# Mutational analysis of a minibinder designed against NusB

The target was the transcription antitermination protein NusB from Thalassospira.

Target sequence: MTEKPKASPAQRRSAARFAAIQALYQAELSQLSAADIVREYSDFRLDGTGGRDLDVPNEDLIDPDRGFFADLVQGVAARMVDIDALIDGALEKGWTTQRLETVLRSILRAGTYEMIAREDVPMRVVITEYVDAAHSFFDENEPKLVNAVLDRIGKTLRPGEAGQN

Starting minibinder: MTLAEKIKDVNAKLVAAFKAGDEAGKAAAVKIFRVVLHEISRDPEAFRAAAREDPEIVELHENSFSLNIPYHYEQRQ

This is the structural model for those sequences.
Amino acid sequence: MTEKPKASPAQRRSAARFAAIQALYQAELSQLSAADIVREYSDFRLDGTGGRDLDVPNEDLIDPDRGFFADLVQGVAARMVDIDALIDGALEKGWTTQRLETVLRSILRAGTYEMIAREDVPMRVVITEYVDAAHSFFDENEPKLVNAVLDRIGKTLRPGEAGQN
Amino acid sequence: MTLAEKIKDVNAKLVAAFKAGDEAGKAAAVKIFRVVLHEISRDPEAFRAAAREDPEIVELHENSFSLNIPYHYEQRQ
């Protein structure tokens, strides 16, 4: 077997977050279950190829943390009502999760789930990671919204941590 | 262009730029991809209608999105 240099655990988790956002977006767009989309990604898209049946070099692809990816996608699906309620409460008056663009909704759902379920991940890391992901799709306003929403949710869920620098 | 035509066009541009290692082409194609992504994100039913008539656009859009992942991480270095 040929051994390649491996991404760090943090890089593998970061790639898993991005893959989870894509999976959530695709599942909603194509109206697929979480089980179906996790299976498709596990079988075909998380192997570092950048896409199914593409003849594209994959030398620079980060291999996502597969367990973390599955946790994010399945966790959002399992807790979507509670996650959406948290997001709705953190949005400005007159806005709801359902009014957001599909990809922005996916980002907020994944970030909110991680804030709920991954106490091992510091609040500041969750916010930074999903704001970074938002910059891949948006210029200014939506990353600021992601920051504000996740900050409010984090302060609600993790008040002791929010008091830290 | 129709939504299906936009999806096919941006996929072709992304694939060509990645195969060639063309950094300027990648940046240009990603900007076009963002425009298409937002059109779809704001009106998912338009995408579903187009996909019913031309099912290949589902995989093409998915593949384009997947190429956005490695581009994102290249820019963070």

All structures and binding effects described here were computed, and none was measured.

## 1. S41V and F47L

Together, S41V and F47L were predicted to destabilize the complex severely. In binder helix 2, S41 had hydrogen-bonded to target T102, whereas valine only touched target E101. In helix 3, leucine preserved the contact of F47 with target L29, although binder I40 lost its own. A branched side chain may have fitted poorly at 41, but the two effects were not separated.

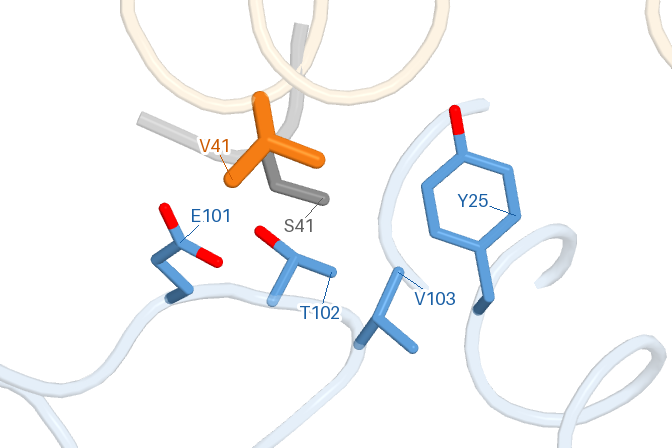
S41V near target E101, T102 and V103, with the old side chain gray, the new one orange and target residues blue. Only one of the repeated predictions is pictured each time, with dashes for its possible hydrogen bonds; some don't hold up in repeat predictions, and the text doesn't count them.

## 2. I40K and E62Q

Computed binding fell sharply with I40K and E62Q. Lysine in helix 2 still met target L29 and added a hydrogen bond to target Y25, but brought a charge to a hydrophobic contact. Glutamine in helix 4 hydrogen-bonded to target Q22 and gave up both the salt bridge to target R45 and the proximity to acidic target E40. Either mutation could have been responsible.

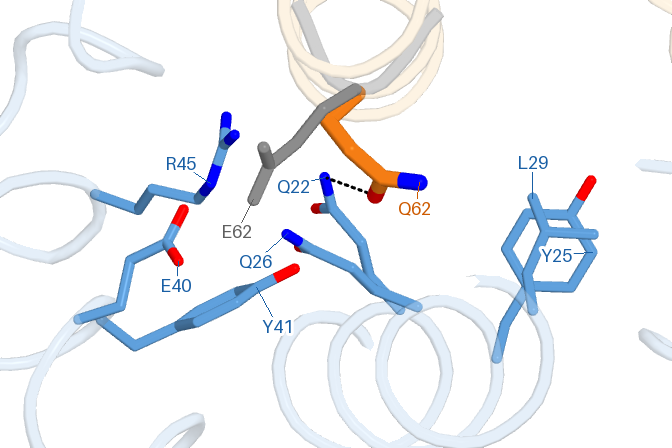
E62Q near target Q22, Q26, E40 and R45.

## 3. H38Y and I40W

The helix 2 pair H38Y and I40W also drove computed binding far down. Tyrosine remained against target E101 and F138 but lost the histidine's hydrogen bonds to E101 and the target F137 backbone. Tryptophan, like isoleucine, touched target L29. Two larger rings may have crowded this face of the helix.

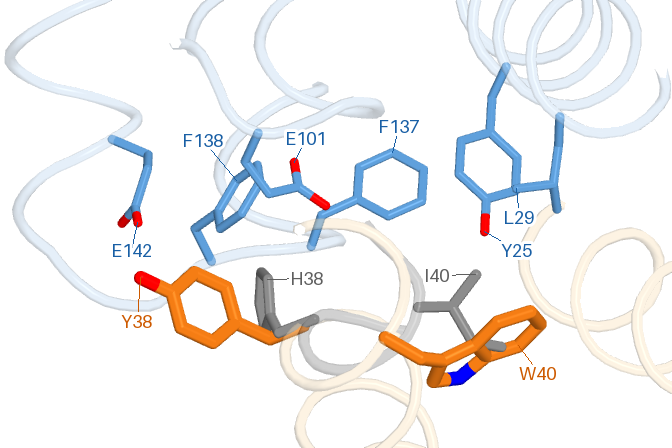
H38Y and I40W with target Y25, L29, E101, F137 and F138.

## 4. F33W and Y73L

F33W with Y73L was predicted to stabilize the complex, and this variant replaced the starting design as the incumbent. In helix 2, tryptophan reached target F137, where phenylalanine had made no persistent contact with the target. In helix 4, leucine shed the tyrosine's hydrogen bonds to target S14 and A15 but stayed against both and against target I62. The added aromatic contact plausibly helped, though neither mutation was tested alone.

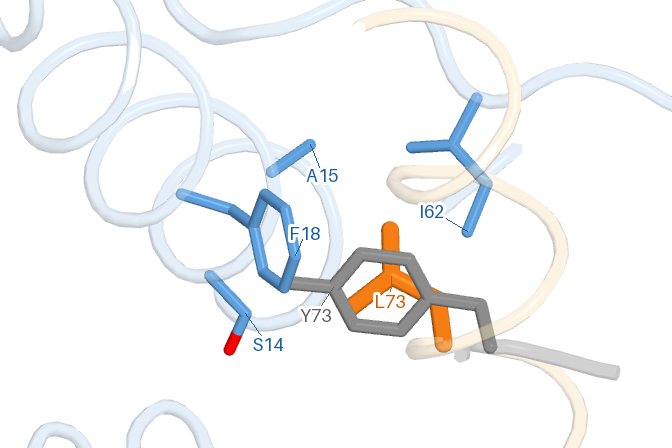
Y73L near target S14, A15, F18 and I62.

## 5. R34F and R42E

A large drop in computed binding followed R34F and R42E, both in helix 2. Phenylalanine touched target S136 and F137 but could not reproduce the arginine's salt bridge to target D139 or its bonds to the backbone of target residues 136–138. At 42, a salt bridge with target E101 became a pairing of negative charges. Removing two cations beside acidic residues probably contributed to the loss.

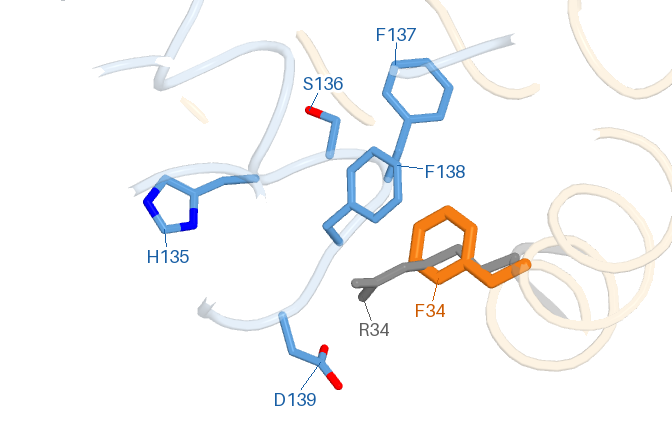
R34F beside target residues H135 to D139.

## 6. S41Y

S41Y alone was predicted to destabilize the complex greatly. Serine had hydrogen-bonded to target E101, T102 and V103, where a loop enters a helix. Tyrosine lay against target L100 and E101 without those bonds, and binder H38 and R42 also lost interactions with E101. Taken with the valine variant, this suggested little room for anything larger than serine.

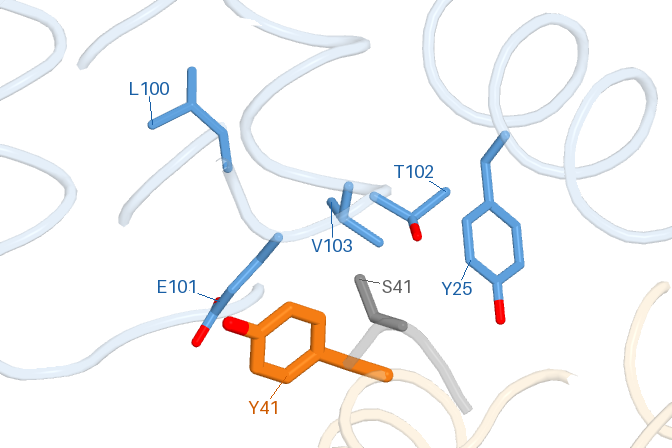
S41Y near target L100, E101, T102 and V103.

## 7. H61W

Computed binding went down with H61W in helix 4. Tryptophan retained the hydrogen bond to target Y25 but not the histidine's close packing against it, and binder S41 lost hydrogen bonds to target E101 and T102. The larger ring may have shifted how the binder sat.

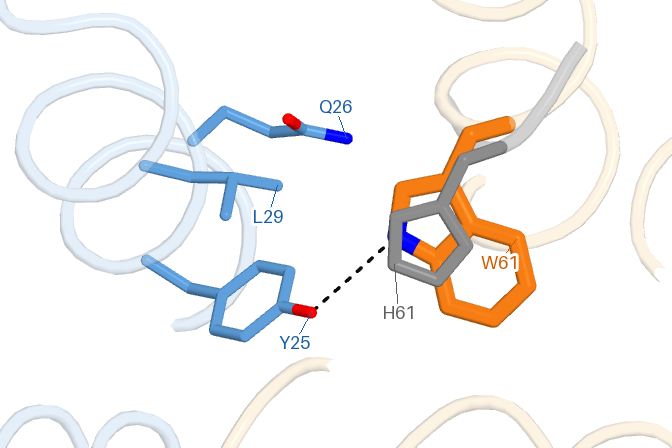
H61W near target Y25, Q26 and L29.

## 8. P70R

With P70R, computed binding went up, and the variant became the incumbent, retaining F33W and Y73L. Arginine kept the contact with target L61 and added a hydrogen bond to the backbone of target loop residue P57. Binder N68 and H72 gained bonds to the backbone of target S136 and D132, respectively, while binder R34 lost some interactions. Removing a proline from helix 4 may have mattered as much as adding arginine.

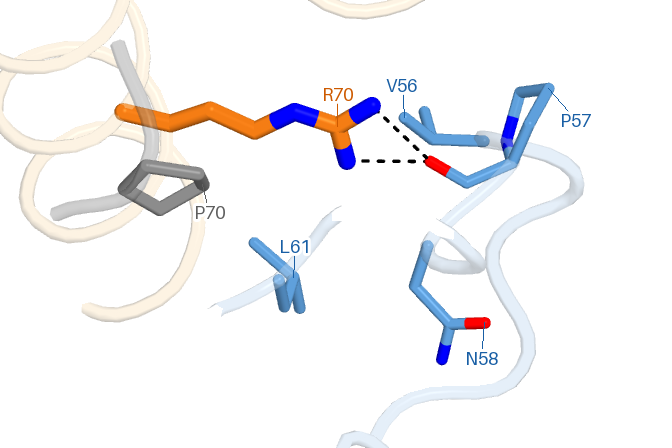
P70R near target V56, P57, N58 and L61.

## 9. E62H

E62H left computed binding essentially unchanged. Histidine kept the backbone hydrogen bond to target Q22 but lost the bond to target Q26 and the salt bridge to target R45. Binder E59 paired with R45 instead, perhaps compensating. Glutamate thus appeared dispensable here, casting suspicion on I40K in variant 2, although the backgrounds differed.

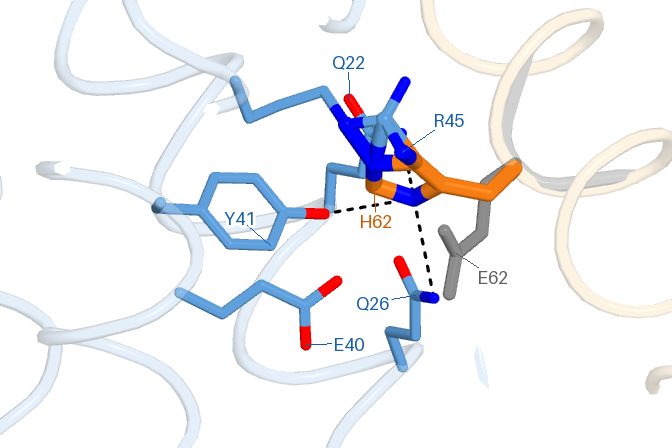
E62H near target Q22, Q26, E40 and R45.

## 10. F47W

F47W was predicted neither to stabilize nor to destabilize the complex appreciably. Tryptophan rested against target L29 as phenylalanine had, and its larger ring found no additional partner. The incumbent was retained.

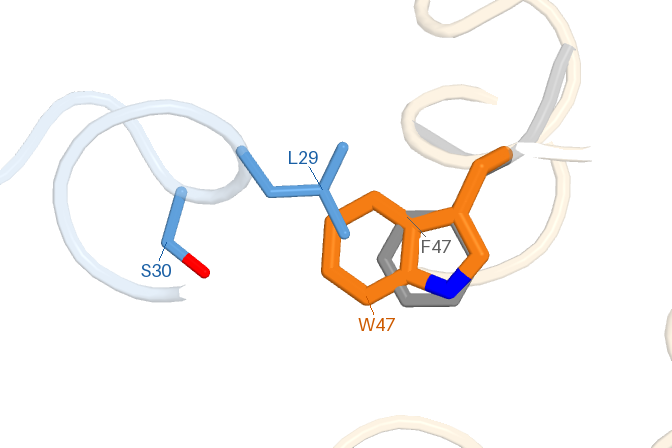
F47W near target L29 and S30.

## 11. R70H and R76E

Computed binding held steady with R70H and R76E in helix 4. Histidine still touched target L61 but lost the bond to target P57. Glutamate forfeited a hydrogen bond to target S14 and turned a salt bridge with target D132 into a like-charge encounter. The contacts did not explain this tolerance, which was consistent with proline removal having driven the gain in variant 8.

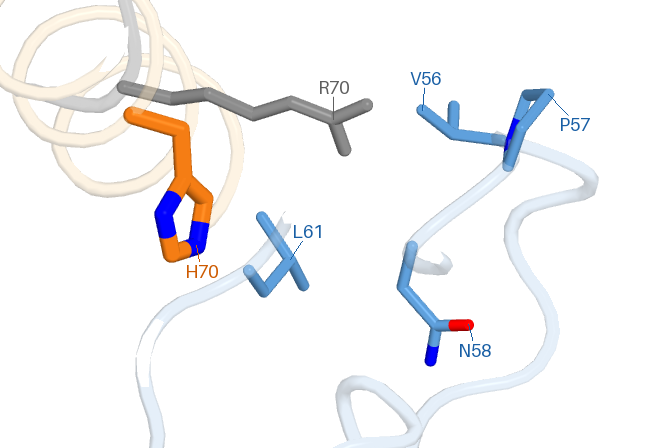
R70H near target V56, P57, N58 and L61.

## 12. R34K

The conservative mutation R34K made little difference to computed binding. Lysine stayed against target F137 and traded a hydrogen bond to the target S136 backbone for a salt bridge with target D139. Either long, basic side chain seemed to suit this site.

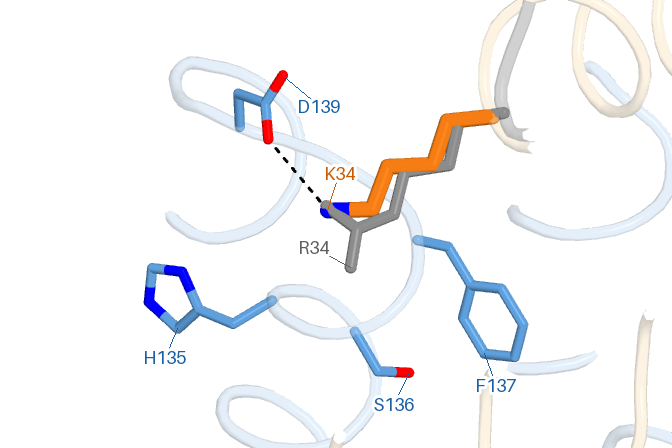
R34K near target S136, F137 and D139.

## 13. L73F

L73F moved computed binding neither up nor down. In the incumbent, leucine touched only target F18; phenylalanine also reached target S14, A15 and I62. Neighboring binder H72, however, lost a bond to target D132 and contact with target H135, possibly cancelling any benefit.

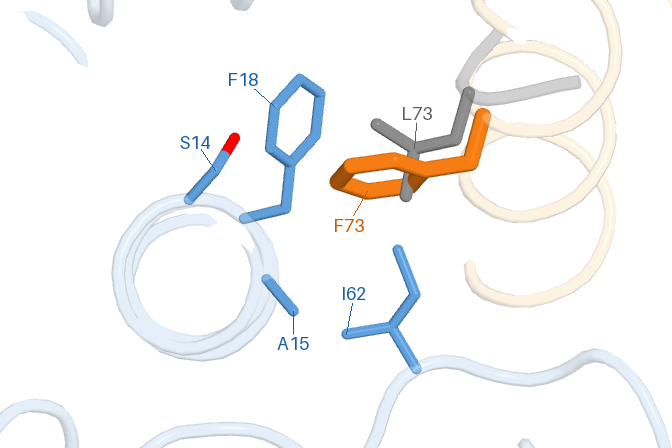
L73F near target S14, A15, F18 and I62.

## 14. K19R

Predicted stability was similar after K19R in helix 1. Lysine had lain against target loop residues D55 and V56. Arginine gained a hydrogen bond to the D55 backbone but no longer touched V56, apparently an even exchange.

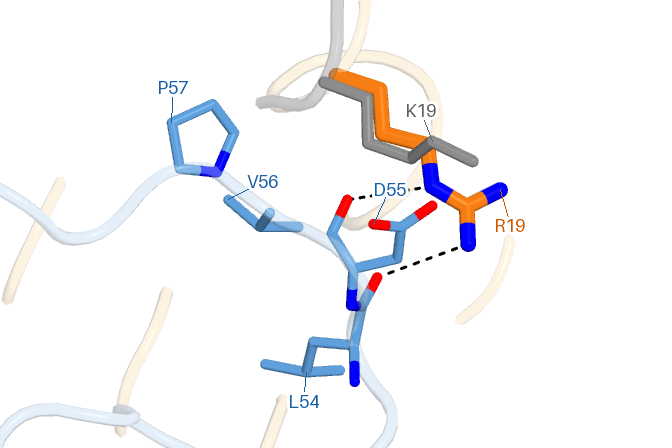
K19R beside target residues L54 to P57.

## 15. R48H and N68H

R48H and N68H together had no clear effect on computed binding. In helix 3, the shorter histidine kept a hydrogen bond to the target L29 backbone but no longer reached target E28 or Q31. In helix 4, H68 preserved the asparagine's bond to the target S136 backbone and added contact with S136 and target F137. Losses and gains may have balanced.

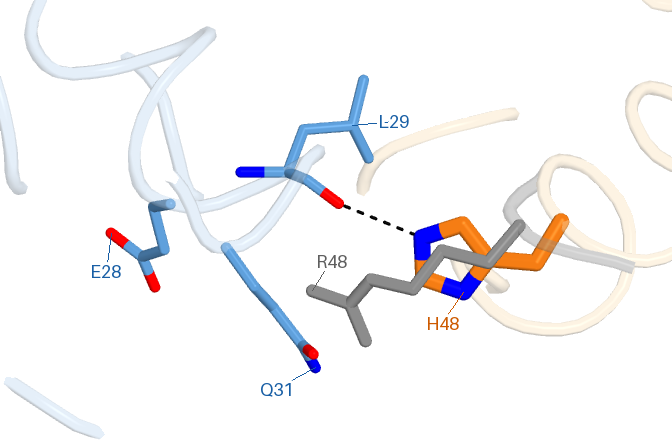
R48H near target E28, L29 and Q31.

## 16. V15E and H38K

With V15E and H38K, computed binding again stayed level. Glutamate in helix 1 left target L54 and only grazed target D53 and V56. Lysine at 38 made no lasting contact, abandoning the histidine's interactions with target E101, F137 and F138. New contacts from binder R34, L37 and I69 may have compensated. The loss of H38's hydrogen bonds therefore seemed insufficient to explain variant 3.

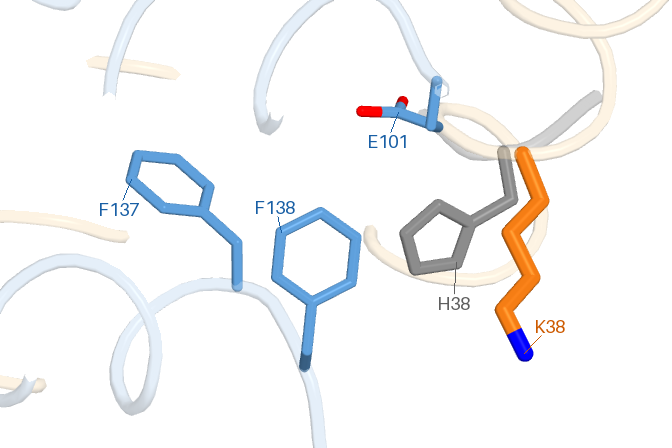
H38K near target E101, F137 and F138.

## Final design and target preferences

The best design was variant 8, which carried F33W, Y73L and P70R and was predicted to bind more strongly than the starting design, with a confidently modelled interface.

Final sequence: MTLAEKIKDVNAKLVAAFKAGDEAGKAAAVKIWRVVLHEISRDPEAFRAAAREDPEIVELHENSFSLNIRYHLEQRQ

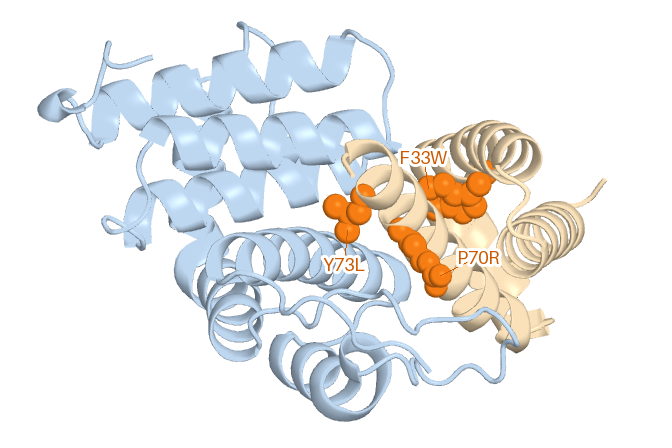
The final complex, with the target pale blue, the binder pale orange and side chains differing from the start as orange spheres.

The predictions favored an interface carried mainly by binder helices 2 and 4. Hydrophobic W33, L37 and F65 covered target F137, with the latter two also meeting target Y25; I40 and F47 covered target L29; and I69 and L73 covered target F18. Binder H61, S66 and H72 supplied hydrogen bonds to target Y25, Q22 and R45, and D132, respectively. Several of these residues, including L37 and F65, were never varied.

The preferred side chains were a small serine at binder position 41, histidine over tryptophan at 61, and arginine over proline at 70, where histidine was also tolerated in a pair. Arginine and lysine both suited 34, as leucine and phenylalanine did 73. Substitutions at 15, 19, 38, 48, 62, 68 and 76, and tryptophan at 47, were accommodated in at least one variant without predicted gain.

The predictions argued most directly against bulk at 41 and 61. On the weaker evidence of paired mutations, they also disfavored lysine or tryptophan at 40, tyrosine at 38, and loss of the positive charges at 34 and 42 near target D139 and E101.